# Fitting an antibody to a HicA toxin

How can one binder suit both oily side chains and the charged groups beside them? This site on a bacterial addiction module toxin of the HicA family poses that problem, with leucines, a valine and arginines sharing a helix bordered by strands and loops. Structures and outcomes here are computed rather than measured, so every statement about binding rests on a predicted interface.

Target sequence: MSKPRSMTPRKLLRLLVGAGFVVQRQKGSHTILKHPESGRYVVVPMHPRDLPKGTLHDILKNAGLNKH

Starting antibody Fv: VH: QITLKESGPTLVKPTQTLTLTCTFSGFSLTTITVAVSWIRQPPGKALEWLASIFYRDYKRYNPSLKSRLTVTKDTSKNQVVLTMTNMDPVDTATYYCARLYLALLDYWGQGTLVTVSS VL: DIQMTQSPSSLSTSVGDRVTITCRASQDIVDLLAWYQQKPGKAPKLLIYDADTLYSGVASRFSGSGSGTDFTFTISSLQPEDVATYFCQQSAGAQLTFGQGTKLEIK

Predicted structure:
């Protein structure tokens, strides 16, 4: 699987729900998701600009998406 | 070109098991962002999501129907199979399979009407 | 689960009119809402995703807005080919759930 180069929080949110994550709640400017089968939790900072590469990579790693 | 097509019986008797096959082309279930979903629509009524099957055999089911539904896949044939047990006349509907890509149902089959009647 | 309440259930209006359809989610779905068009006897067609983003190849007279729980779909100037049923769909929850649909007719 090729790694995303850059991504807005909105696109990342859609990628996560498309992979089976379920929105749990929003807390401030953050959206919290859980994958019902794996139990993984991820937190997406919701702002209008692309996520920093390090932040994007960490979120994808915590979601288990960077190994595909 | 992405296509999906539903196949299976169009007439089923009450209590029988319905088995529908979705054959698709132009994509495969090889990434975590792609799933195949089953949706039905009774005549003149709203769409109802039934199940989705993802990469690595992750599955989700409509909880109100979960005890009656099984979804499986054969990735070598680009097929997904829906099985629904104990059919009843209220289950009469057009059954669709659709691609779920990044949470969007962006490509749909033409649908197949399944009538449940004595 | 997340229920979608759509209104109106049907609408009859004239070519050139502005059409507005609303959907309300039973809980916050962020902007994870799509709008579909379904013509009689056909499968649904995706028009709008992320509440306000036009899907590729969709005419610019279609638009959407909203976030959280309240969402609006608009046709700026109704055309004859827009006769169809329109419905919203959320993907934030564990289920995909759909609005009941709005049947749009031309008077």
């Amino acid at each position: 699987m090729s790694k995303p180069r850059s991504m807005t929080p909105r696109k990342l949110l859609r990628l996560l729900v498309g992979a089976g994550f379920v929105v749990q709640r929003q807390k401030g400017s953050h959206t919290i998701l859980k994958h019902p089968e794996s139990g993984r939790y991820v937190v997406v900072p919701m702002h209008p600009r692309d996520l920093p590469k390090g932040t994007l990579h960490d979120i994808l790693k915590n979601a288990g998406l960077n190994k595909h | 070109q992405i296509t999906l097509k539903e196949s299976g019986p169009t007439l089923v008797k009450p209590t029988q098991t319905l088995t529908l096959t979705c054959t698709f082309s132009g994509f495969s279930l090889t990434t975590i962002t792609v799933a195949v979903s089953w949706i039905r629509q009774p005549p003149g009524k709203a769409l109802e999501w039934l199940a989705s099957i993802f990469y690595r055999d992750y599955k989700r089911y409509n909880p109100s129907l979960k005890s009656r539904l099984t979804v499986t896949k054969d990735t070598s044939k680009n097929q997904v199979v829906l099985t629904m047990t104990n059919m009843d006349p209220v289950d009469t509907a057009t059954y669709y399979c659709a691609r779920l890509y990044l949470a969007l149902l962006d490509y749909w089959g033409q649908g197949t009407l399944v009538t449940v009647s004595s | 689960d997340i229920q979608m309440t759509q209104s109106p259930s049907s609408l009859s209006t004239s070519v050139g009119d502005r059409v507005t359809i609303t959907c309300r989610a039973s809980q916050d779905i962020v902007d994870l809402l799509a709008w579909y068009q379904q013509k009689p006897g056909k499968a649904p067609k995706l028009l709008i995703y992320d509440a306000d983003t036009l899907y590729s190849g969709v005419a610019s007279r279609f638009s959407g807005s909203g976030s959280g729980t309240d969402f609006t779909f608009t046709i700026s100037s109704l055309q004859p080919e827009d006769v169809a049923t329109y419905f919203c769909q959320q993907s934030a929850g564990a289920q995909l759930t759909f609005g009941q649909g709005t049947k749009l007719e031309i008077k």

Numbering runs sequentially along each chain, without a standard antibody scheme. Each trial is made from, and compared with, the working design, meaning the best variant so far.

## The light chain against helix and strands

Trial 1. Light-chain Val30 rests against target Leu13 and Gln26. What does V30E do?

Prediction: The modelled interface deteriorates sharply, and no reliable pose emerges. Glutamate is costly to remove from water, so it probably suits this partly nonpolar spot poorly.

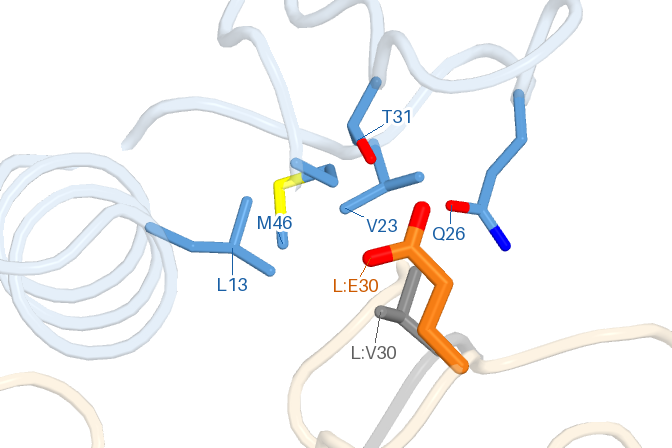
Light-chain V30E overlaid on the earlier pose, with the old side chain gray, the new one orange, and target residues including Leu13 and Gln26 blue. Only one of the repeated predictions is pictured each time, with dashes for its possible hydrogen bonds; only those that persist from model to model count as bonds in the text.

Trial 2. Light-chain Ala92 touches target Val23, and their backbones share a hydrogen bond. How does A92K fare?

Prediction: Predicted affinity falls steeply, and the antibody cannot be placed with confidence. Backbone pairing demands a close approach, which a long, charged lysine may obstruct.

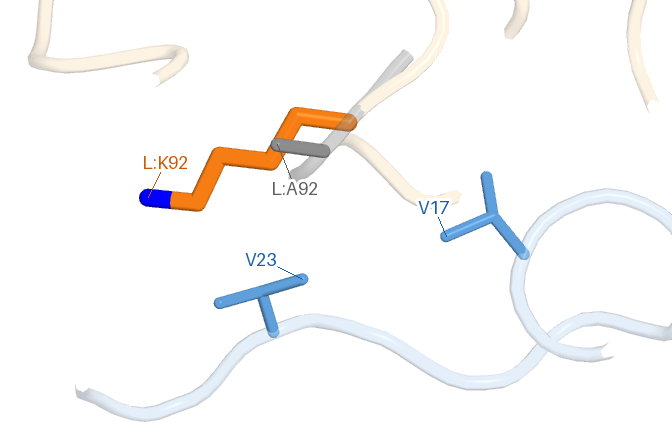
Light-chain A92K with target Val17 and Val23.

Trial 3. Light-chain Leu32 meets target Leu13 and Val17, while light-chain framework residue Tyr49 has no consistent contact. What follows from L32V with Y49D?

Prediction: The pair is expected to hurt. Val32 keeps both partners, and Asp49 forms a salt bridge with target Arg14. The shorter valine may fit loosely, or the bridge may not repay the cost of dehydrating aspartate; the two effects cannot be separated.

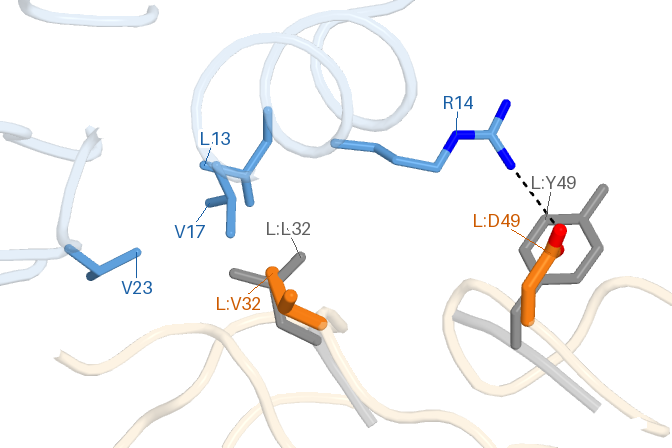
Light-chain L32V and Y49D with target Leu13, Arg14 and Val17.

## The target's C-terminal loop and helix

Trial 4. Heavy-chain Arg56, in CDR-H2, only grazes target His68. What is the effect of R56N?

Prediction: The modelled interface deteriorates. Asn56 has no lasting contact, and other contacts shift: heavy-chain Ile32 gains target Leu15, heavy-chain Leu102 gains target Lys11, and heavy-chain Ala103 trades target Val17 for Arg14. Arginine's reach may help position the chain.

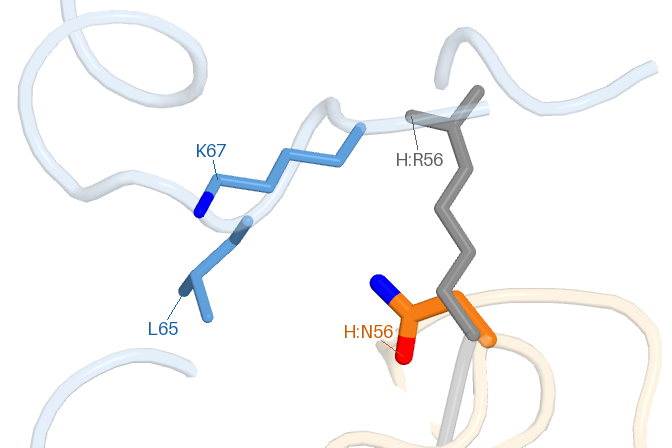
Heavy-chain R56N with target Leu65 and Lys67, the old binder overlaid on the new pose.

Trial 5. Heavy-chain Ile32, in CDR-H1, touches target Ala19, Leu65 and His68; light-chain Leu32 touches target Leu13 and Val17. What happens with heavy-chain I32L plus light-chain L32T?

Prediction: Predicted affinity falls. Of those target partners, the new leucine keeps only Leu65 and the threonine only Leu13, while heavy-chain Ala103 gains target Arg14. Reduced nonpolar contact at either position could be responsible.

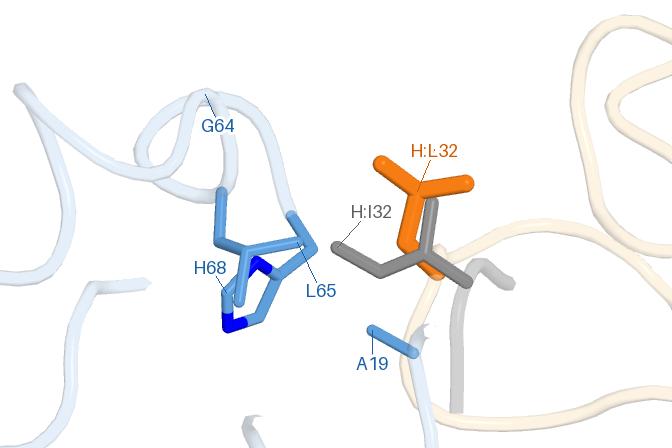
Heavy-chain I32L with target Ala19, Gly64, Leu65 and His68.

Trial 6. Light-chain Asp31 forms a salt bridge with target Arg10, and heavy-chain Ile32 has the same three partners. What about heavy-chain I32L plus light-chain D31T?

Prediction: The modelled interface improves, and both mutations enter the working design. The leucine again touches only target Leu65, and Thr31 lies against target Arg10 without a salt bridge. Target Arg14 exchanges heavy-chain Leu102 and Leu104 for heavy-chain Ala103 and light-chain Leu32. Light-chain Asp28 gains target Gln26, while heavy-chain Tyr55 loses target His68. Neither mutation earns the credit alone, though the contrast suggests that L32T was the burden in trial 5.

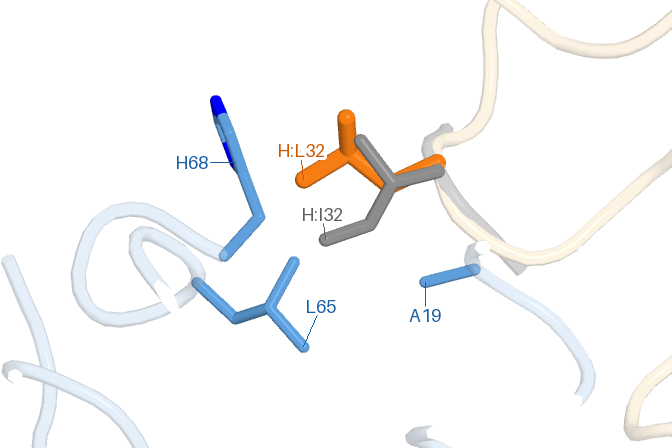
Heavy-chain I32L with target Ala19, Leu65 and His68.

## CDR-L1 and CDR-L3

Trial 7. Light-chain Leu32 now lies against target Leu13 and Arg14. How does L32E change things?

Prediction: It is expected to hurt badly, leaving no dependable pose. Despite the nearby positive charge, this position seems to need leucine's nonpolar bulk.

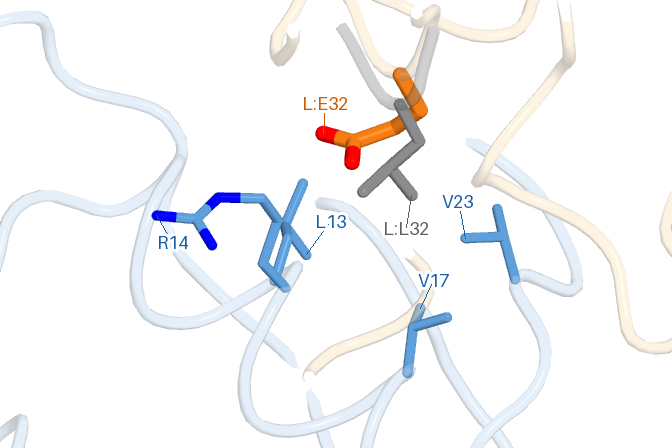
Light-chain L32E overlaid on the earlier pose, with target Leu13, Arg14 and Val17.

Trial 8. Light-chain Gln95 makes no regular contact with the target. What comes of Q95T?

Prediction: Predicted affinity stays about level, and the working design keeps glutamine. Threonine finds no partner either. Contacts elsewhere with target Val17, Gly20 and Gln26 drop away, apparently at little cost.

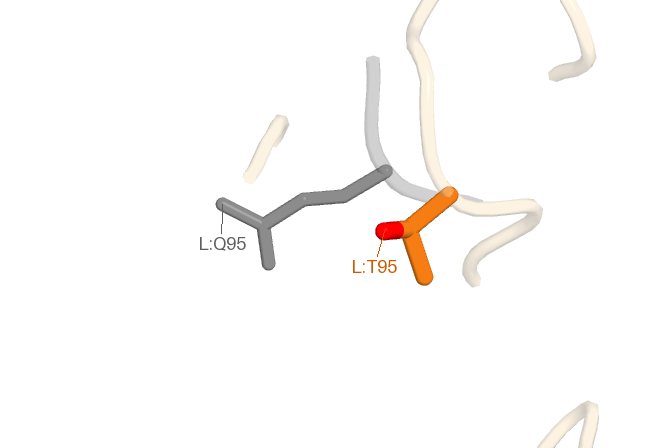
Light-chain Q95T, with no target residue near enough to draw.

Trial 9. Light-chain Asp28 touches target Gln26, and light-chain Leu32 touches target Leu13 and Arg14. What do D28E and L32N do together?

Prediction: The modelled interface deteriorates greatly. Both new side chains merely brush the target, and heavy-chain Phe54 loses target Ala19 and Gly20, among other shifts. Blaming the polar asparagine would fit the other substitutions at this position, but D28E may contribute.

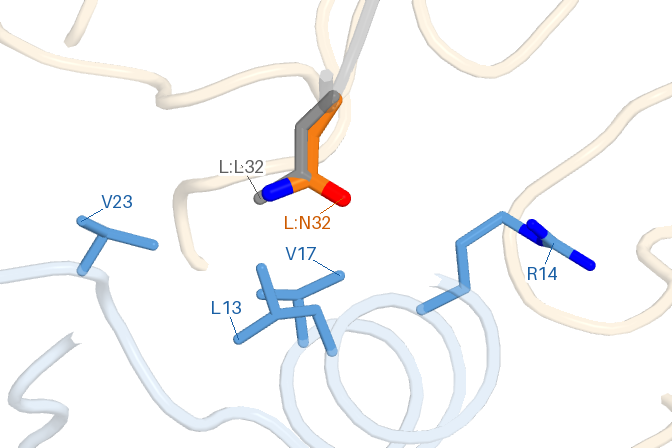
Light-chain L32N with target Leu13, Arg14, Val17 and Val23.

Trial 10. Light-chain Ser91 just reaches target Val17. What results from S91Y?

Prediction: Predicted affinity falls a long way, with no trustworthy pose. There is probably too little space here for an aromatic ring.

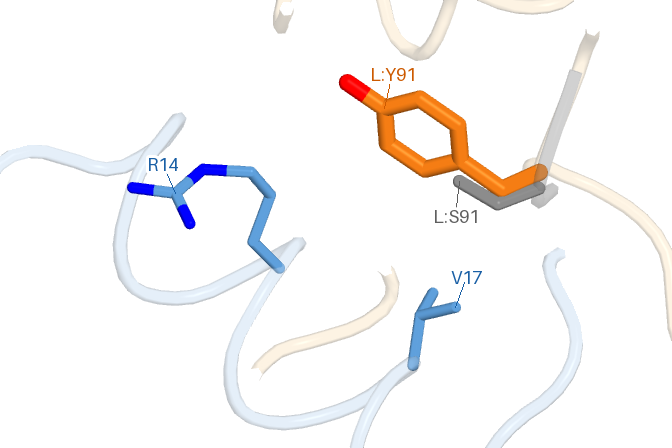
Light-chain S91Y overlaid on the earlier pose, with target Arg14 and Val17.

Trial 11. Light-chain Thr31 sits against target Arg10. How does T31R fare?

Prediction: Predicted affinity rises, and the mutation is carried forward. Arg31 touches target Arg10, bringing like charges together, while heavy-chain Leu102 and Leu104 regain target Arg14. Arginines can stack, and light-chain Asp52 may offset the repulsion, but the contacts do not clearly explain the gain.

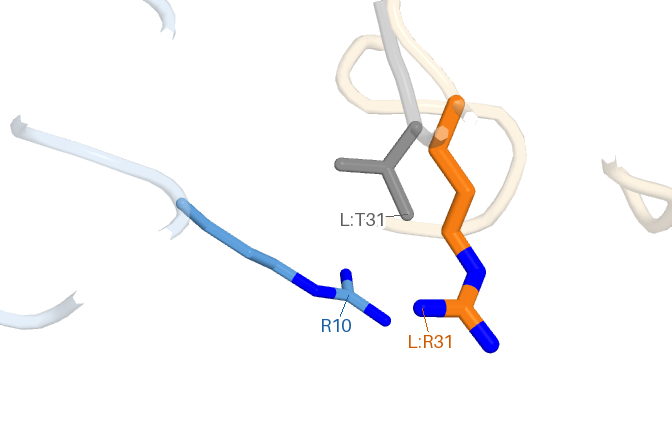
Light-chain T31R with target Arg10.

Trial 12. Light-chain Val30 still meets target Leu13 and Gln26. What does V30E do with arginine as its neighbour?

Prediction: Again the mutation is expected to hurt severely. This time glutamate is modelled touching both of valine's partners, which suggests that contact cannot compensate for a charge placed against nonpolar surface.

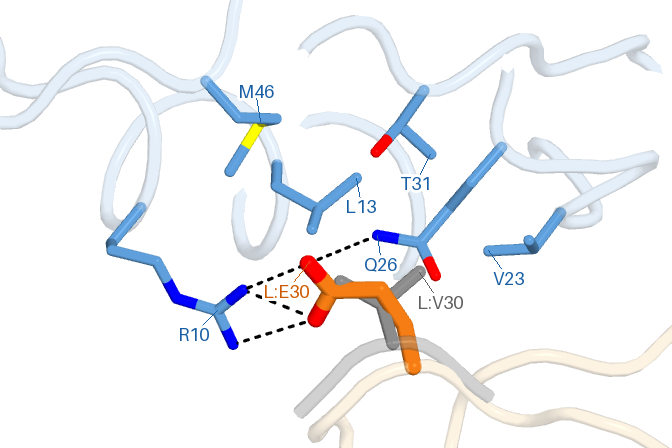
Light-chain V30E with target Arg10, Leu13 and Gln26.

## Both chains around the helix

Trial 13. Heavy-chain Thr33, in CDR-H1, contacts target Leu15. What is the effect of T33A?

Prediction: The modelled interface improves, so alanine joins the working design. It keeps target Leu15 and adds Gly18. Heavy-chain Leu32 gains target Leu15 and heavy-chain Phe54 gains target Gly18 and Ala19, although heavy-chain Leu102 loses its packing and backbone hydrogen bond with target Arg14. The smaller side chain probably lets the helix settle closer.

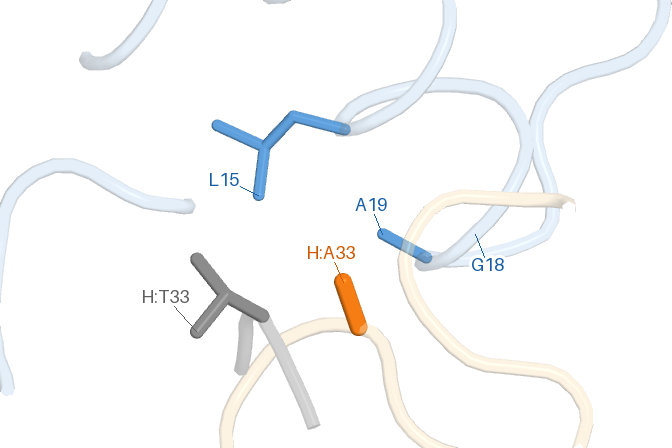
Heavy-chain T33A with target Leu15, Gly18 and Ala19.

Trial 14. Light-chain Ser91 still skims target Val17. What follows from S91D?

Prediction: Predicted affinity falls. Asp91 forms a salt bridge with target Arg14, which regains heavy-chain Leu102 but loses heavy-chain Ala103 and light-chain Tyr49. Burying the acid and rearranging these contacts may cost more than the bridge returns.

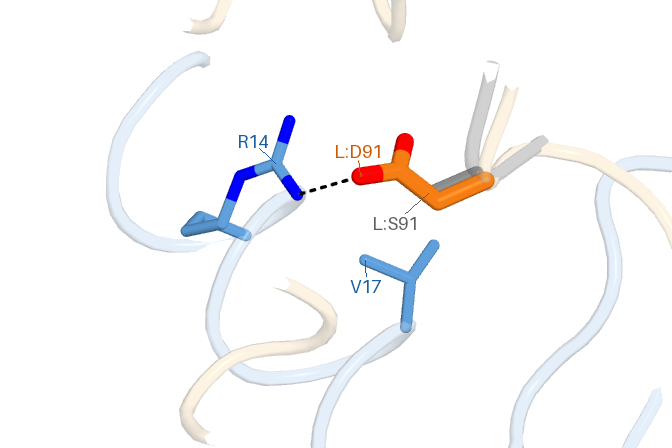
Light-chain S91D with target Arg14 and Val17.

Trial 15. Heavy-chain Tyr55 rests on target Ala19, and light-chain Val30 on target Leu13 and Gln26. What happens with heavy-chain Y55V plus light-chain V30H?

Prediction: The modelled interface deteriorates sharply. Val55 has no stable contact, while His30 keeps both partners and adds target Met46. Two hydrogen bonds disappear: heavy-chain Arg56 to the backbone of target Gly64, and light-chain Asp28 to target Gln26. The missing tyrosine ring, the bulkier histidine or both could be responsible.

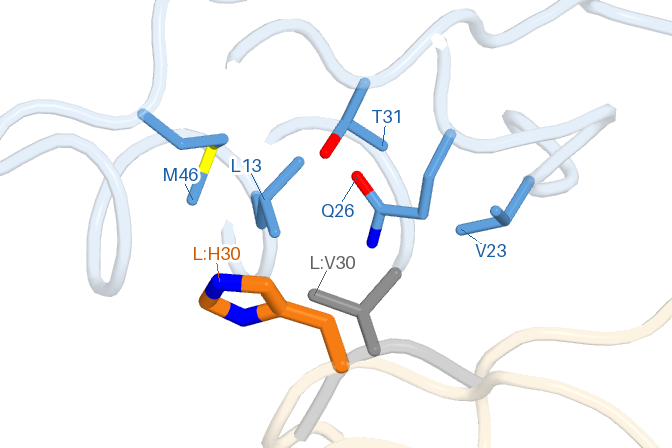
Light-chain V30H with target Leu13, Gln26 and Met46.

## The whole interface

The best design of the series carries heavy-chain I32L and T33A and light-chain D31R. Its interface is confidently modelled, and its predicted affinity ranks far above that of the start.

Final sequence: VH: QITLKESGPTLVKPTQTLTLTCTFSGFSLTTLAVAVSWIRQPPGKALEWLASIFYRDYKRYNPSLKSRLTVTKDTSKNQVVLTMTNMDPVDTATYYCARLYLALLDYWGQGTLVTVSS VL: DIQMTQSPSSLSTSVGDRVTITCRASQDIVRLLAWYQQKPGKAPKLLIYDADTLYSGVASRFSGSGSGTDFTFTISSLQPEDVATYFCQQSAGAQLTFGQGTKLEIK

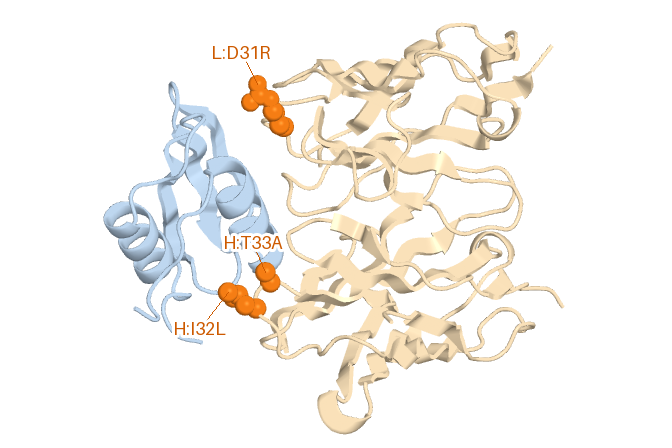
The final complex, with the target pale blue, the binder pale orange and side chains that differ from the start as orange spheres.

Against target Leu13, the predictions favor nonpolar side chains, namely light-chain Val30 and Leu32. They favor small residues where the approach appears close: heavy-chain Ala33 by target Leu15 and Gly18, light-chain Ser91 by target Val17, and light-chain Ala92 at the backbone of target Val23.

In the preferred model, heavy-chain Leu32 and Leu102 cover target Leu15, the rings of heavy-chain Phe54 and Tyr55 cover target Gly18 to Gly20, and the long heavy-chain Arg56 reaches target Gly64. Light-chain Asp50 and Asp52 pair with target Arg14 and Arg10 respectively, yet light-chain position 31 does better with arginine than with threonine.

The predictions argue against glutamate at light-chain positions 30 and 32, against bulky replacements at light-chain 91 and 92, and against assuming that another salt bridge to target Arg14 will help.